User: What surface of the Plasmodium Fam-a protein does this nanobody cover?

Advisor: It covers a largely hydrophobic helix face, the loops beside it and part of a neighboring strand. All structures and outcomes here are computed predictions, untested by experiment.

User: These are the starting sequences, numbered sequentially along each chain rather than by an antibody scheme.

Target: MINILYISPSNLTIHINETSRRNDERSCNRFTTTIQSDDDYSLYNTYAEDATVYFKQHGGVDIGKIELKIPDSDNYDDIVKILWDPNGAQQFDGNFINGKFVRIYSPNLVMVQLRSRSLVGLAQEYLYALAHKVKVSENETIIVHASANINDHNDTYEYGYRNAILESANSFQTEIESEEDIRNGEIVKTYINLFGCIIKKEDDCVNLTCVNSIDVESPNMEDLILKVVKATKMAALTNLKNIVENS

Nanobody: QVQLVESGGGPVEAGGSLRLSCAASGRTFDIIFMAWFRQAPGKEREFLSVLSWRFGDTSIADSVKGRFTMSRDPAKITVYLQMNGLKPEDTAVYYCAAHVNLRGLVRFRSDEFYDWGQGTQVTVSS

Predicted complex (target, then binder):
Amino acid sequence: MINILYISPSNLTIHINETSRRNDERSCNRFTTTIQSDDDYSLYNTYAEDATVYFKQHGGVDIGKIELKIPDSDNYDDIVKILWDPNGAQQFDGNFINGKFVRIYSPNLVMVQLRSRSLVGLAQEYLYALAHKVKVSENETIIVHASANINDHNDTYEYGYRNAILESANSFQTEIESEEDIRNGEIVKTYINLFGCIIKKEDDCVNLTCVNSIDVESPNMEDLILKVVKATKMAALTNLKNIVENS
Amino acid sequence: QVQLVESGGGPVEAGGSLRLSCAASGRTFDIIFMAWFRQAPGKEREFLSVLSWRFGDTSIADSVKGRFTMSRDPAKITVYLQMNGLKPEDTAVYYCAAHVNLRGLVRFRSDEFYDWGQGTQVTVSS
């Protein structure tokens, strides 16, 4: 019933485990999906000297990676809070509208609803995702978001969404009732295959490595525009430097 | 409120080369794309090339692929159009344009750009 996501720091490996609730019996169904974070990433661009974006193909979709360092290691707790807060993106992403936890499975495993403006259109978009926060150590936290089969009867795809990155997410299925504006068809449903961040507190900075694979359905869009859309979502994270420098 | 200034146009013999420049000023941190268009007398503006400002990638129209190349200098906030193998039919006013957000942008058409330079004339003699 409950899915638990893990990301290995060295390989960005994601593990989903189900844990039995019975005290006298343990049943663990493990769903293991490995995202190979080997050297097949291609350099796309370097924004500032300490923020670099890469891309690769996996399972027919793009996966973007951004590496950045945010000065002052004392910002670690605040960065973790911003990235976990369902409304945290409002601070660094100008297209973000709002978010909320719609189900809480544990303090560190939730279902989120996120709403944003389309980067290229005027319509609002929304998504559902499972979100998992893992404290690896006092100096390292991993946060993962992934869409699954979360049915609110407003699917964009005729035969349902399938996660091309995290195969174990495809075995999670649930139903949820969305707000009236969504039920009226006013808001386009979108999906995130994966958004994962490794947040490391280092001696003089916070080292942030994030991967992102968003599901952008735009069959008539120029390839360069589509790639810029995906990269712009990644690059929004660079605004974290400005937020923590001013606090 | 991006200001764009083209330069480098002028007369050139067929087969020759020119390098156009477009310097940007004002609210340049908003720039997402910089593009080159041209307009021959009595014709619509024709897309030539576009550069993603933050990422450096370019796309070149098929009609000039292999002859024209777009590049940038981030320190000068400037883009360039290197034009080689020029032909009389390349005679036109060449315009620099910028796109400061992704809204409504599906193709690189002239009606999707709102920040334009005043243009620089290129005249290719036979």

What does the mutation F108M in the binder's CDR3 do?

Advisor: It is strongly disfavored by the calculation. The original F108 rests against the target's E222, L224 and I225, at the start of the helix. With methionine, no reliable binding pose emerges, which suggests that a flexible chain cannot replace the broad, rigid ring.

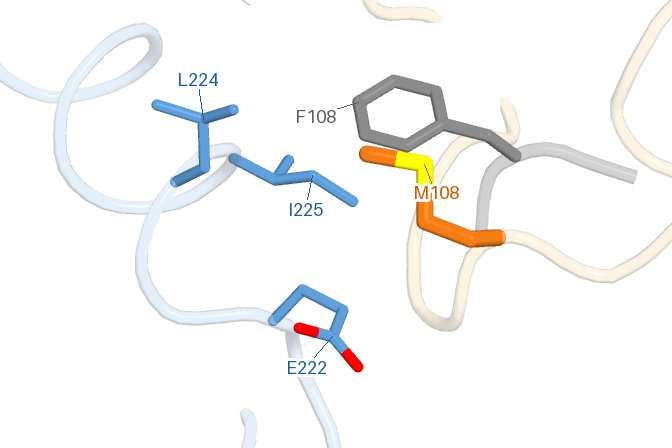
F108M near the target's E222, L224 and I225, with the old side chain in gray, the new one in orange and target residues in blue. Each close-up shows one of several predicted models, with close polar atoms joined by dashes; the discussion ignores those that don't recur across predictions.

User: What about S59Y in CDR2?

Advisor: Predicted affinity is essentially unchanged. Serine only grazes the target's L224, while tyrosine reaches E222. That added contact brings no evident benefit, so the starting design remains the current lead.

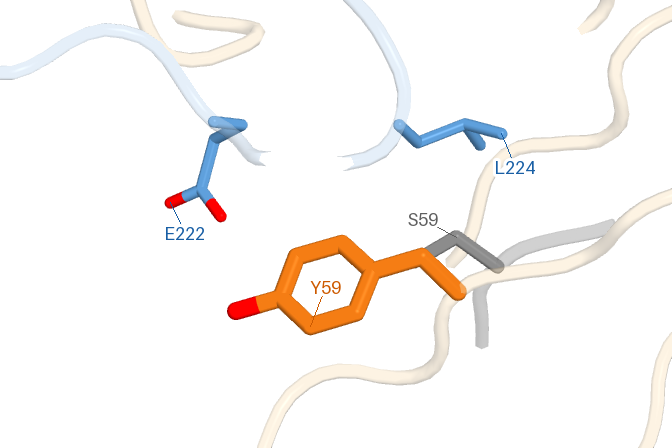
S59Y with the target's E222 and L224.

User: How does a variant with R54N in CDR2 and R103G and S110G in CDR3 fare?

Advisor: It is predicted to bind more weakly. Binder position 54 keeps its hydrogen bond to the target's N45 backbone and its contact with Y47, and position 110 stays off the interface. R103G removes a positive charge near the target's R117, but also loses a backbone hydrogen bond with L119. The pose shifts, and the binder's G104 loses its backbone bond with V120. A loosened CDR3 is plausible, though no single mutation can be blamed.

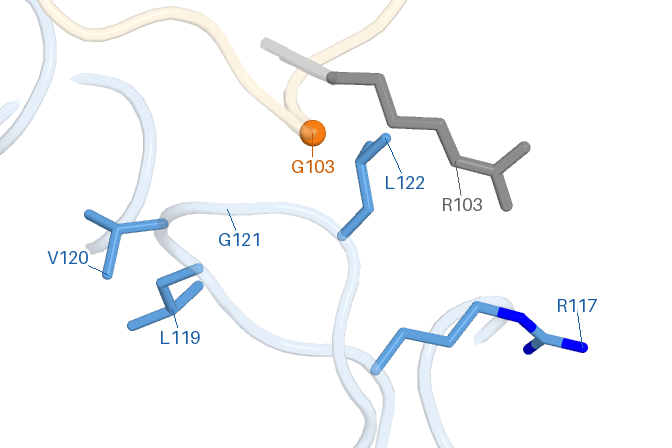
R103G near the target's R117, L119 and V120.

User: And F55L in CDR2, together with R103L and F108P?

Advisor: Predicted affinity falls, and the nanobody sits differently. The binder's F55 originally bridges the target's strand and helix, touching Y44, N45, Y47, V228 and A231; leucine meets just Y47 and A235. L103 merely brushes the target's G94, F96 and R117, and P108 makes no lasting contact. Removing both aromatic rings may unseat the binder, but their effects cannot be separated from that of R103L.

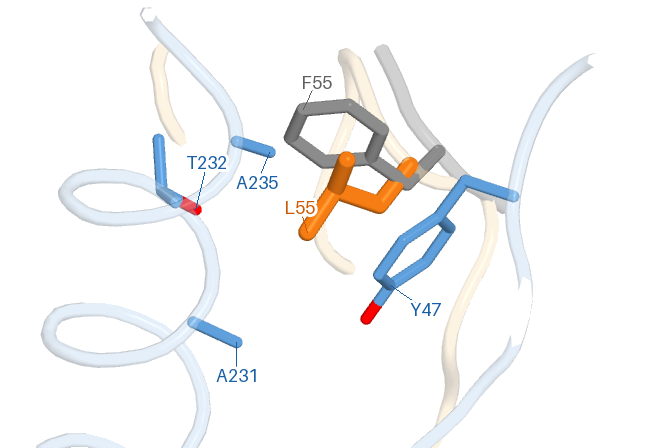
F55L near the target's Y47, A231 and A235, with the old binder laid onto the new pose.

User: What happens with F55I, L102T and F108K?

Advisor: This variant is predicted to bind far worse, and it cannot be placed on the target with confidence. Besides removing the same rings, it replaces CDR3's L102, which lies against the target's L119, V120, V228 and V229. A small polar threonine and a charged lysine probably suit this oily surface poorly.

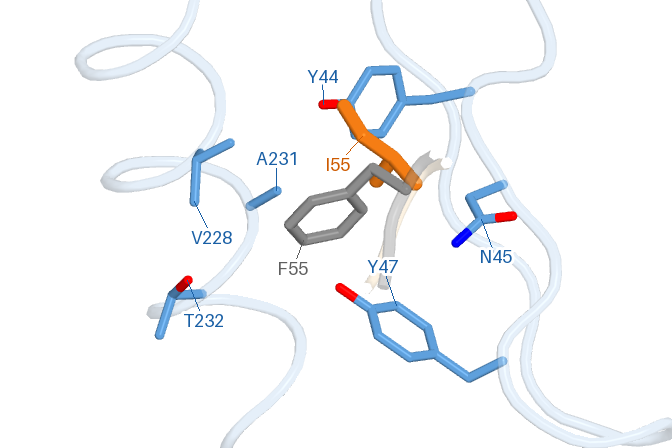
F55I near the target's Y44, Y47 and V228, with the variant laid onto the earlier design's pose.

User: What does D57W do in CDR2?

Advisor: Predicted affinity drops sharply. The aspartate hydrogen-bonds to the target's Y44 and lies against both Y44 and L224. Tryptophan yields no dependable pose, perhaps because its double ring is too bulky for that space.

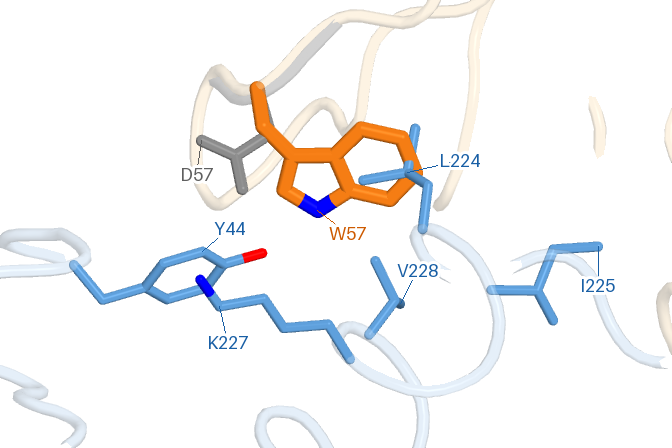
D57W near the target's Y44, L224 and K227, with the variant laid onto the earlier design's pose.

User: And D57Y?

Advisor: The calculation favors it, and it becomes the current lead. Tyrosine gives up the hydrogen bond but retains contact with the target's Y44 and L224 and extends to K227. The binder's F55 also gains the helix residues T232 and A235. A single ring seems to fit where tryptophan does not, covering nonpolar surface better than aspartate.

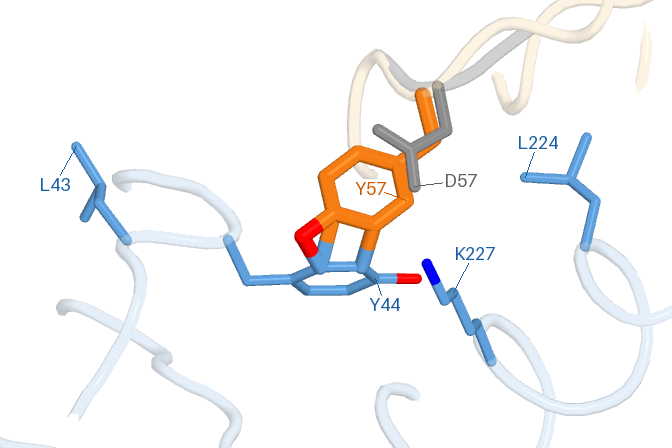
D57Y among the target's Y44, L224 and K227.

User: On that lead, what about F29E in CDR1, with R54N and V106Y?

Advisor: The variant is predicted to bind more tightly, and all three mutations carry forward. In CDR3, Y106 keeps valine's backbone hydrogen bond with the target's E222 and adds packing against V120 and M221. Binder position 29 stays clear of the target, while N54 trades arginine's hydrogen bond and packing with Y47 for a faint touch on N45. The binder's F55 loses T232 and A235, and its R107 stops packing against E222. Tyrosine spanning the target's loops is an appealing explanation, but its contribution is not isolated.

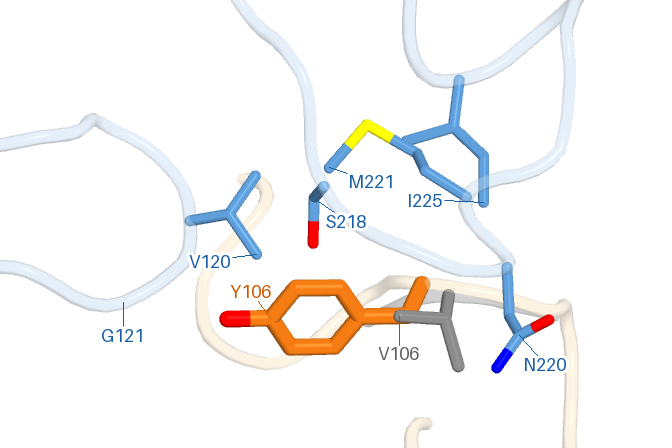
V106Y near the target's V120, N220 and M221.

User: What does R103G do by itself?

Advisor: It is heavily disfavored. In the current lead, R103 lies against the target's L122, whereas glycine only skims L119. The binder's R107 regains packing with E222, evidently too little to compensate. Glycine removes the side chain and may also make CDR3 floppier.

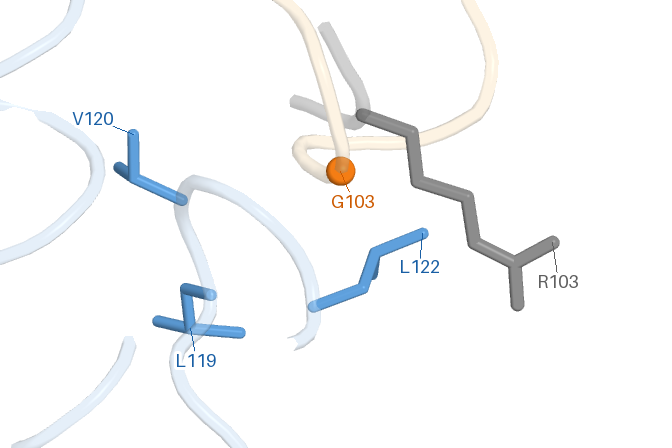
R103G beside the target's L119, V120 and L122.

User: How about G104N, L105D and F108M together in CDR3?

Advisor: Predicted binding is much weaker, and the pose changes. G104's backbone bond with the target's V120 disappears, as does L105's contact with I225. M108 ends up against T232, away from phenylalanine's site. Placing aspartate against a hydrophobic helix is probably costly, but F108M is already damaging alone, so the other mutations' shares are unknown.

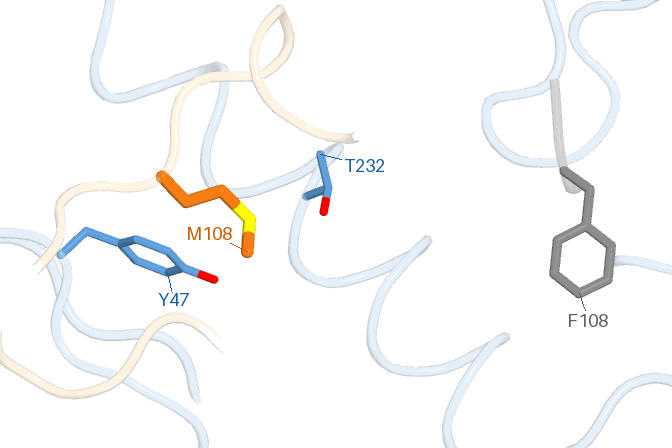
F108M with the target's Y47 and T232, with the old binder laid onto the new pose.

User: And R103N?

Advisor: This variant is predicted to bind worse, though the loss is smaller than with glycine. Asparagine still touches the target's L122, so the contacts do not explain the decline. Arginine's length or charge may matter.

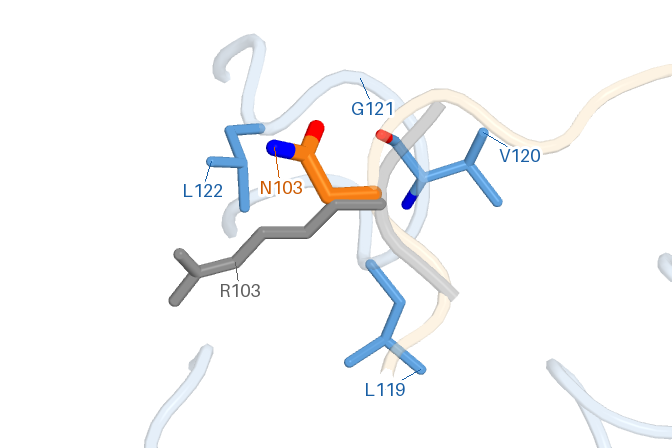
R103N near the target's V120, G121 and L122.

User: What is the effect of F108L?

Advisor: Predicted affinity falls steeply. Phenylalanine covers the target's E222, L224 and I225, while the leucine variant finds no trustworthy pose. Leucine and methionine are both hydrophobic, so the site appears to need the ring's size or flat shape too.

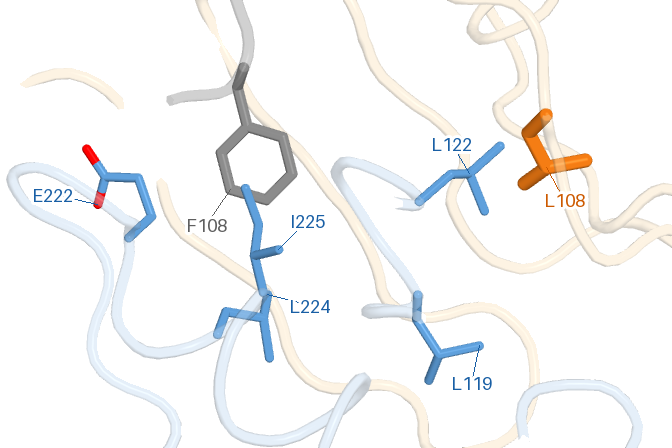
F108L near the target's E222, L224 and I225, with the variant laid onto the earlier design's pose.

User: What about I32L in CDR1?

Advisor: Predicted affinity rises, and the mutation joins the current lead. Isoleucine hardly reaches the target's V228, but leucine, which branches farther from the backbone, settles against it. The binder's N54 now hydrogen-bonds to and lies against Y44, and its F55 meets the target's own F55, although its F108 loses L224. A small change in shape seems to seat both CDR1 and CDR2 better.

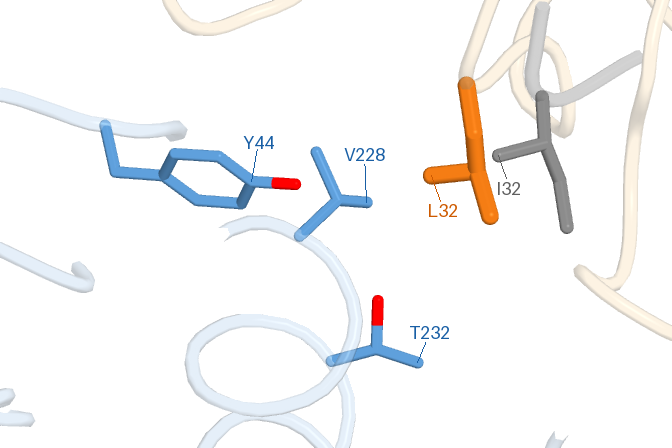
I32L near the target's Y44, V228 and T232.

User: And R107H in CDR3?

Advisor: The calculation shows no clear difference, so arginine stays. It hydrogen-bonds to the backbone of the target's P219 and N220 and rests against N220. Histidine loses the P219 bond but keeps the N220 contacts and adds another hydrogen bond to that residue. Either polar side chain apparently serves this loop.

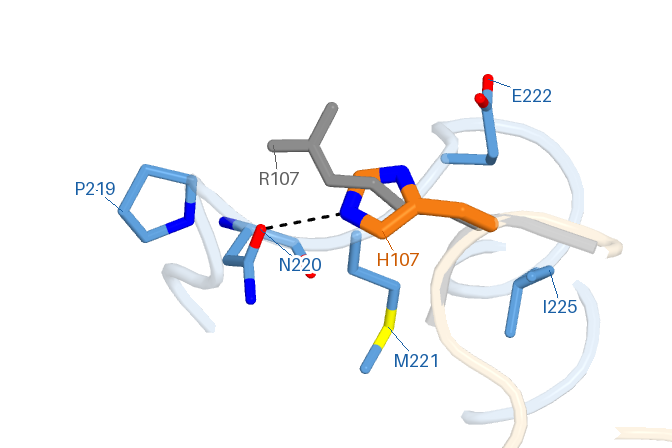
R107H beside the target's P219, N220 and E222.

User: What does L32P do?

Advisor: The variant is predicted to bind much more weakly. Proline loses leucine's contact with the target's V228. CDR2 rearranges as well: S52 leaves L224, N54 switches from Y44 to the N45 backbone, and the binder's F55 picks up N45 and Y47. Proline probably lacks the reach, and may also distort CDR1.

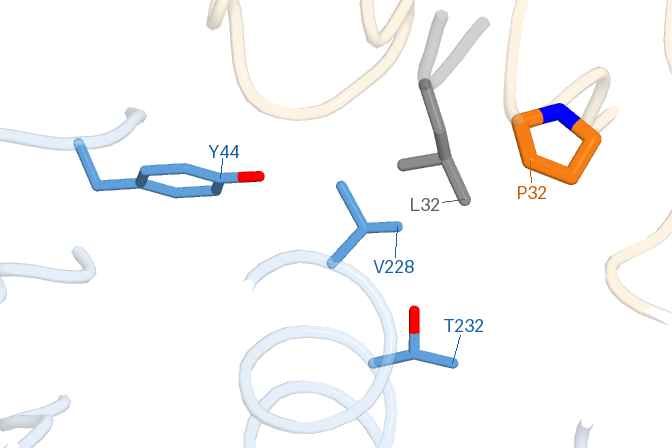
L32P near the target's Y44, V228 and T232.

User: How does S52D in CDR2 fare?

Advisor: The calculation disfavors it by a wide margin. Aspartate keeps serine's contact with the target's L224 and forms a hydrogen bond to Y44, while the binder's N54 loses its own. The binder's F55 exchanges the target's F55 and K227 for N45, and its F108 regains L224. The likely cost is burying a charge beside leucine, which the new bond does not repay.

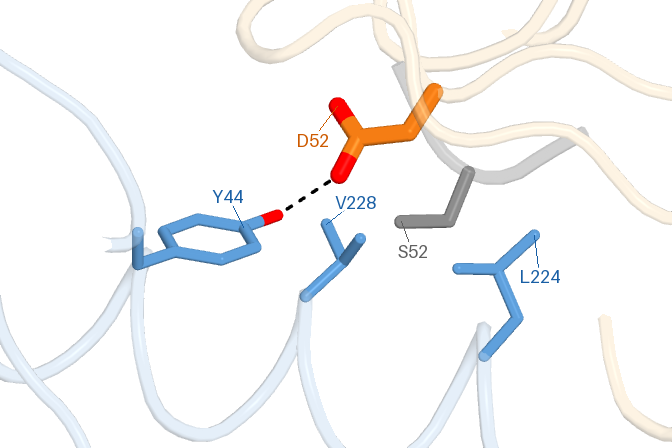
S52D among the target's Y44, L224 and V228.

User: And L102W?

Advisor: It is predicted to bind far worse. Tryptophan keeps leucine's contacts with the target's L119, V228, V229 and T232 and adds V120. Elsewhere, the binder's F55 gains Y47 and T232, and its Y57 gains Y44. However, L32 loses V228, S52 loses L224, and N54 loses its hydrogen bond to Y44. The larger ring may wedge the other loops out of position.

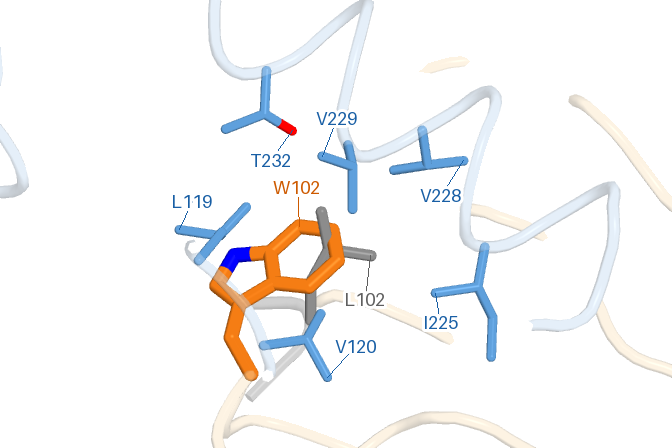
L102W near the target's L119, V120, V228 and V229.

User: Which design comes out best overall?

Advisor: The one carrying F29E, I32L, R54N, D57Y and V106Y. It is predicted to bind far more tightly than the start, with a confidently modelled interface.

Final sequence: QVQLVESGGGPVEAGGSLRLSCAASGRTEDILFMAWFRQAPGKEREFLSVLSWNFGYTSIADSVKGRFTMSRDPAKITVYLQMNGLKPEDTAVYYCAAHVNLRGLYRFRSDEFYDWGQGTQVTVSS

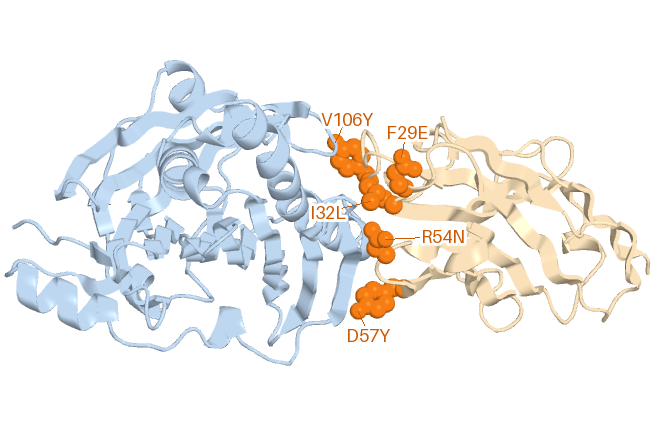
The final complex, with the target in pale blue, the binder in pale orange and side chains that differ from the start as orange spheres.

User: So what does this target want from a binder?

Advisor: The predictions favor well-fitted hydrophobic side chains over the target's helix, especially L224, I225 and V228. On the binder, that means leucine at 32 and 102, phenylalanine at 108 and tyrosine at 57. The binder's F33, F55 and L105 also cover this face, though none is varied alone.

Polar contacts hold the edges. The binder's G104 and Y106 form backbone hydrogen bonds with the target's V120 and E222, and its N54 bonds to Y44. Arginine or histidine at binder position 107 suits the loop around the target's N220, while arginine is preferred at 103.

The predictions argue against leucine or methionine at binder position 108, tryptophan at 57 or 102, proline at 32, glycine or asparagine at 103, and aspartate at 52. An added contact appears to be worth little if it disturbs how the other loops sit.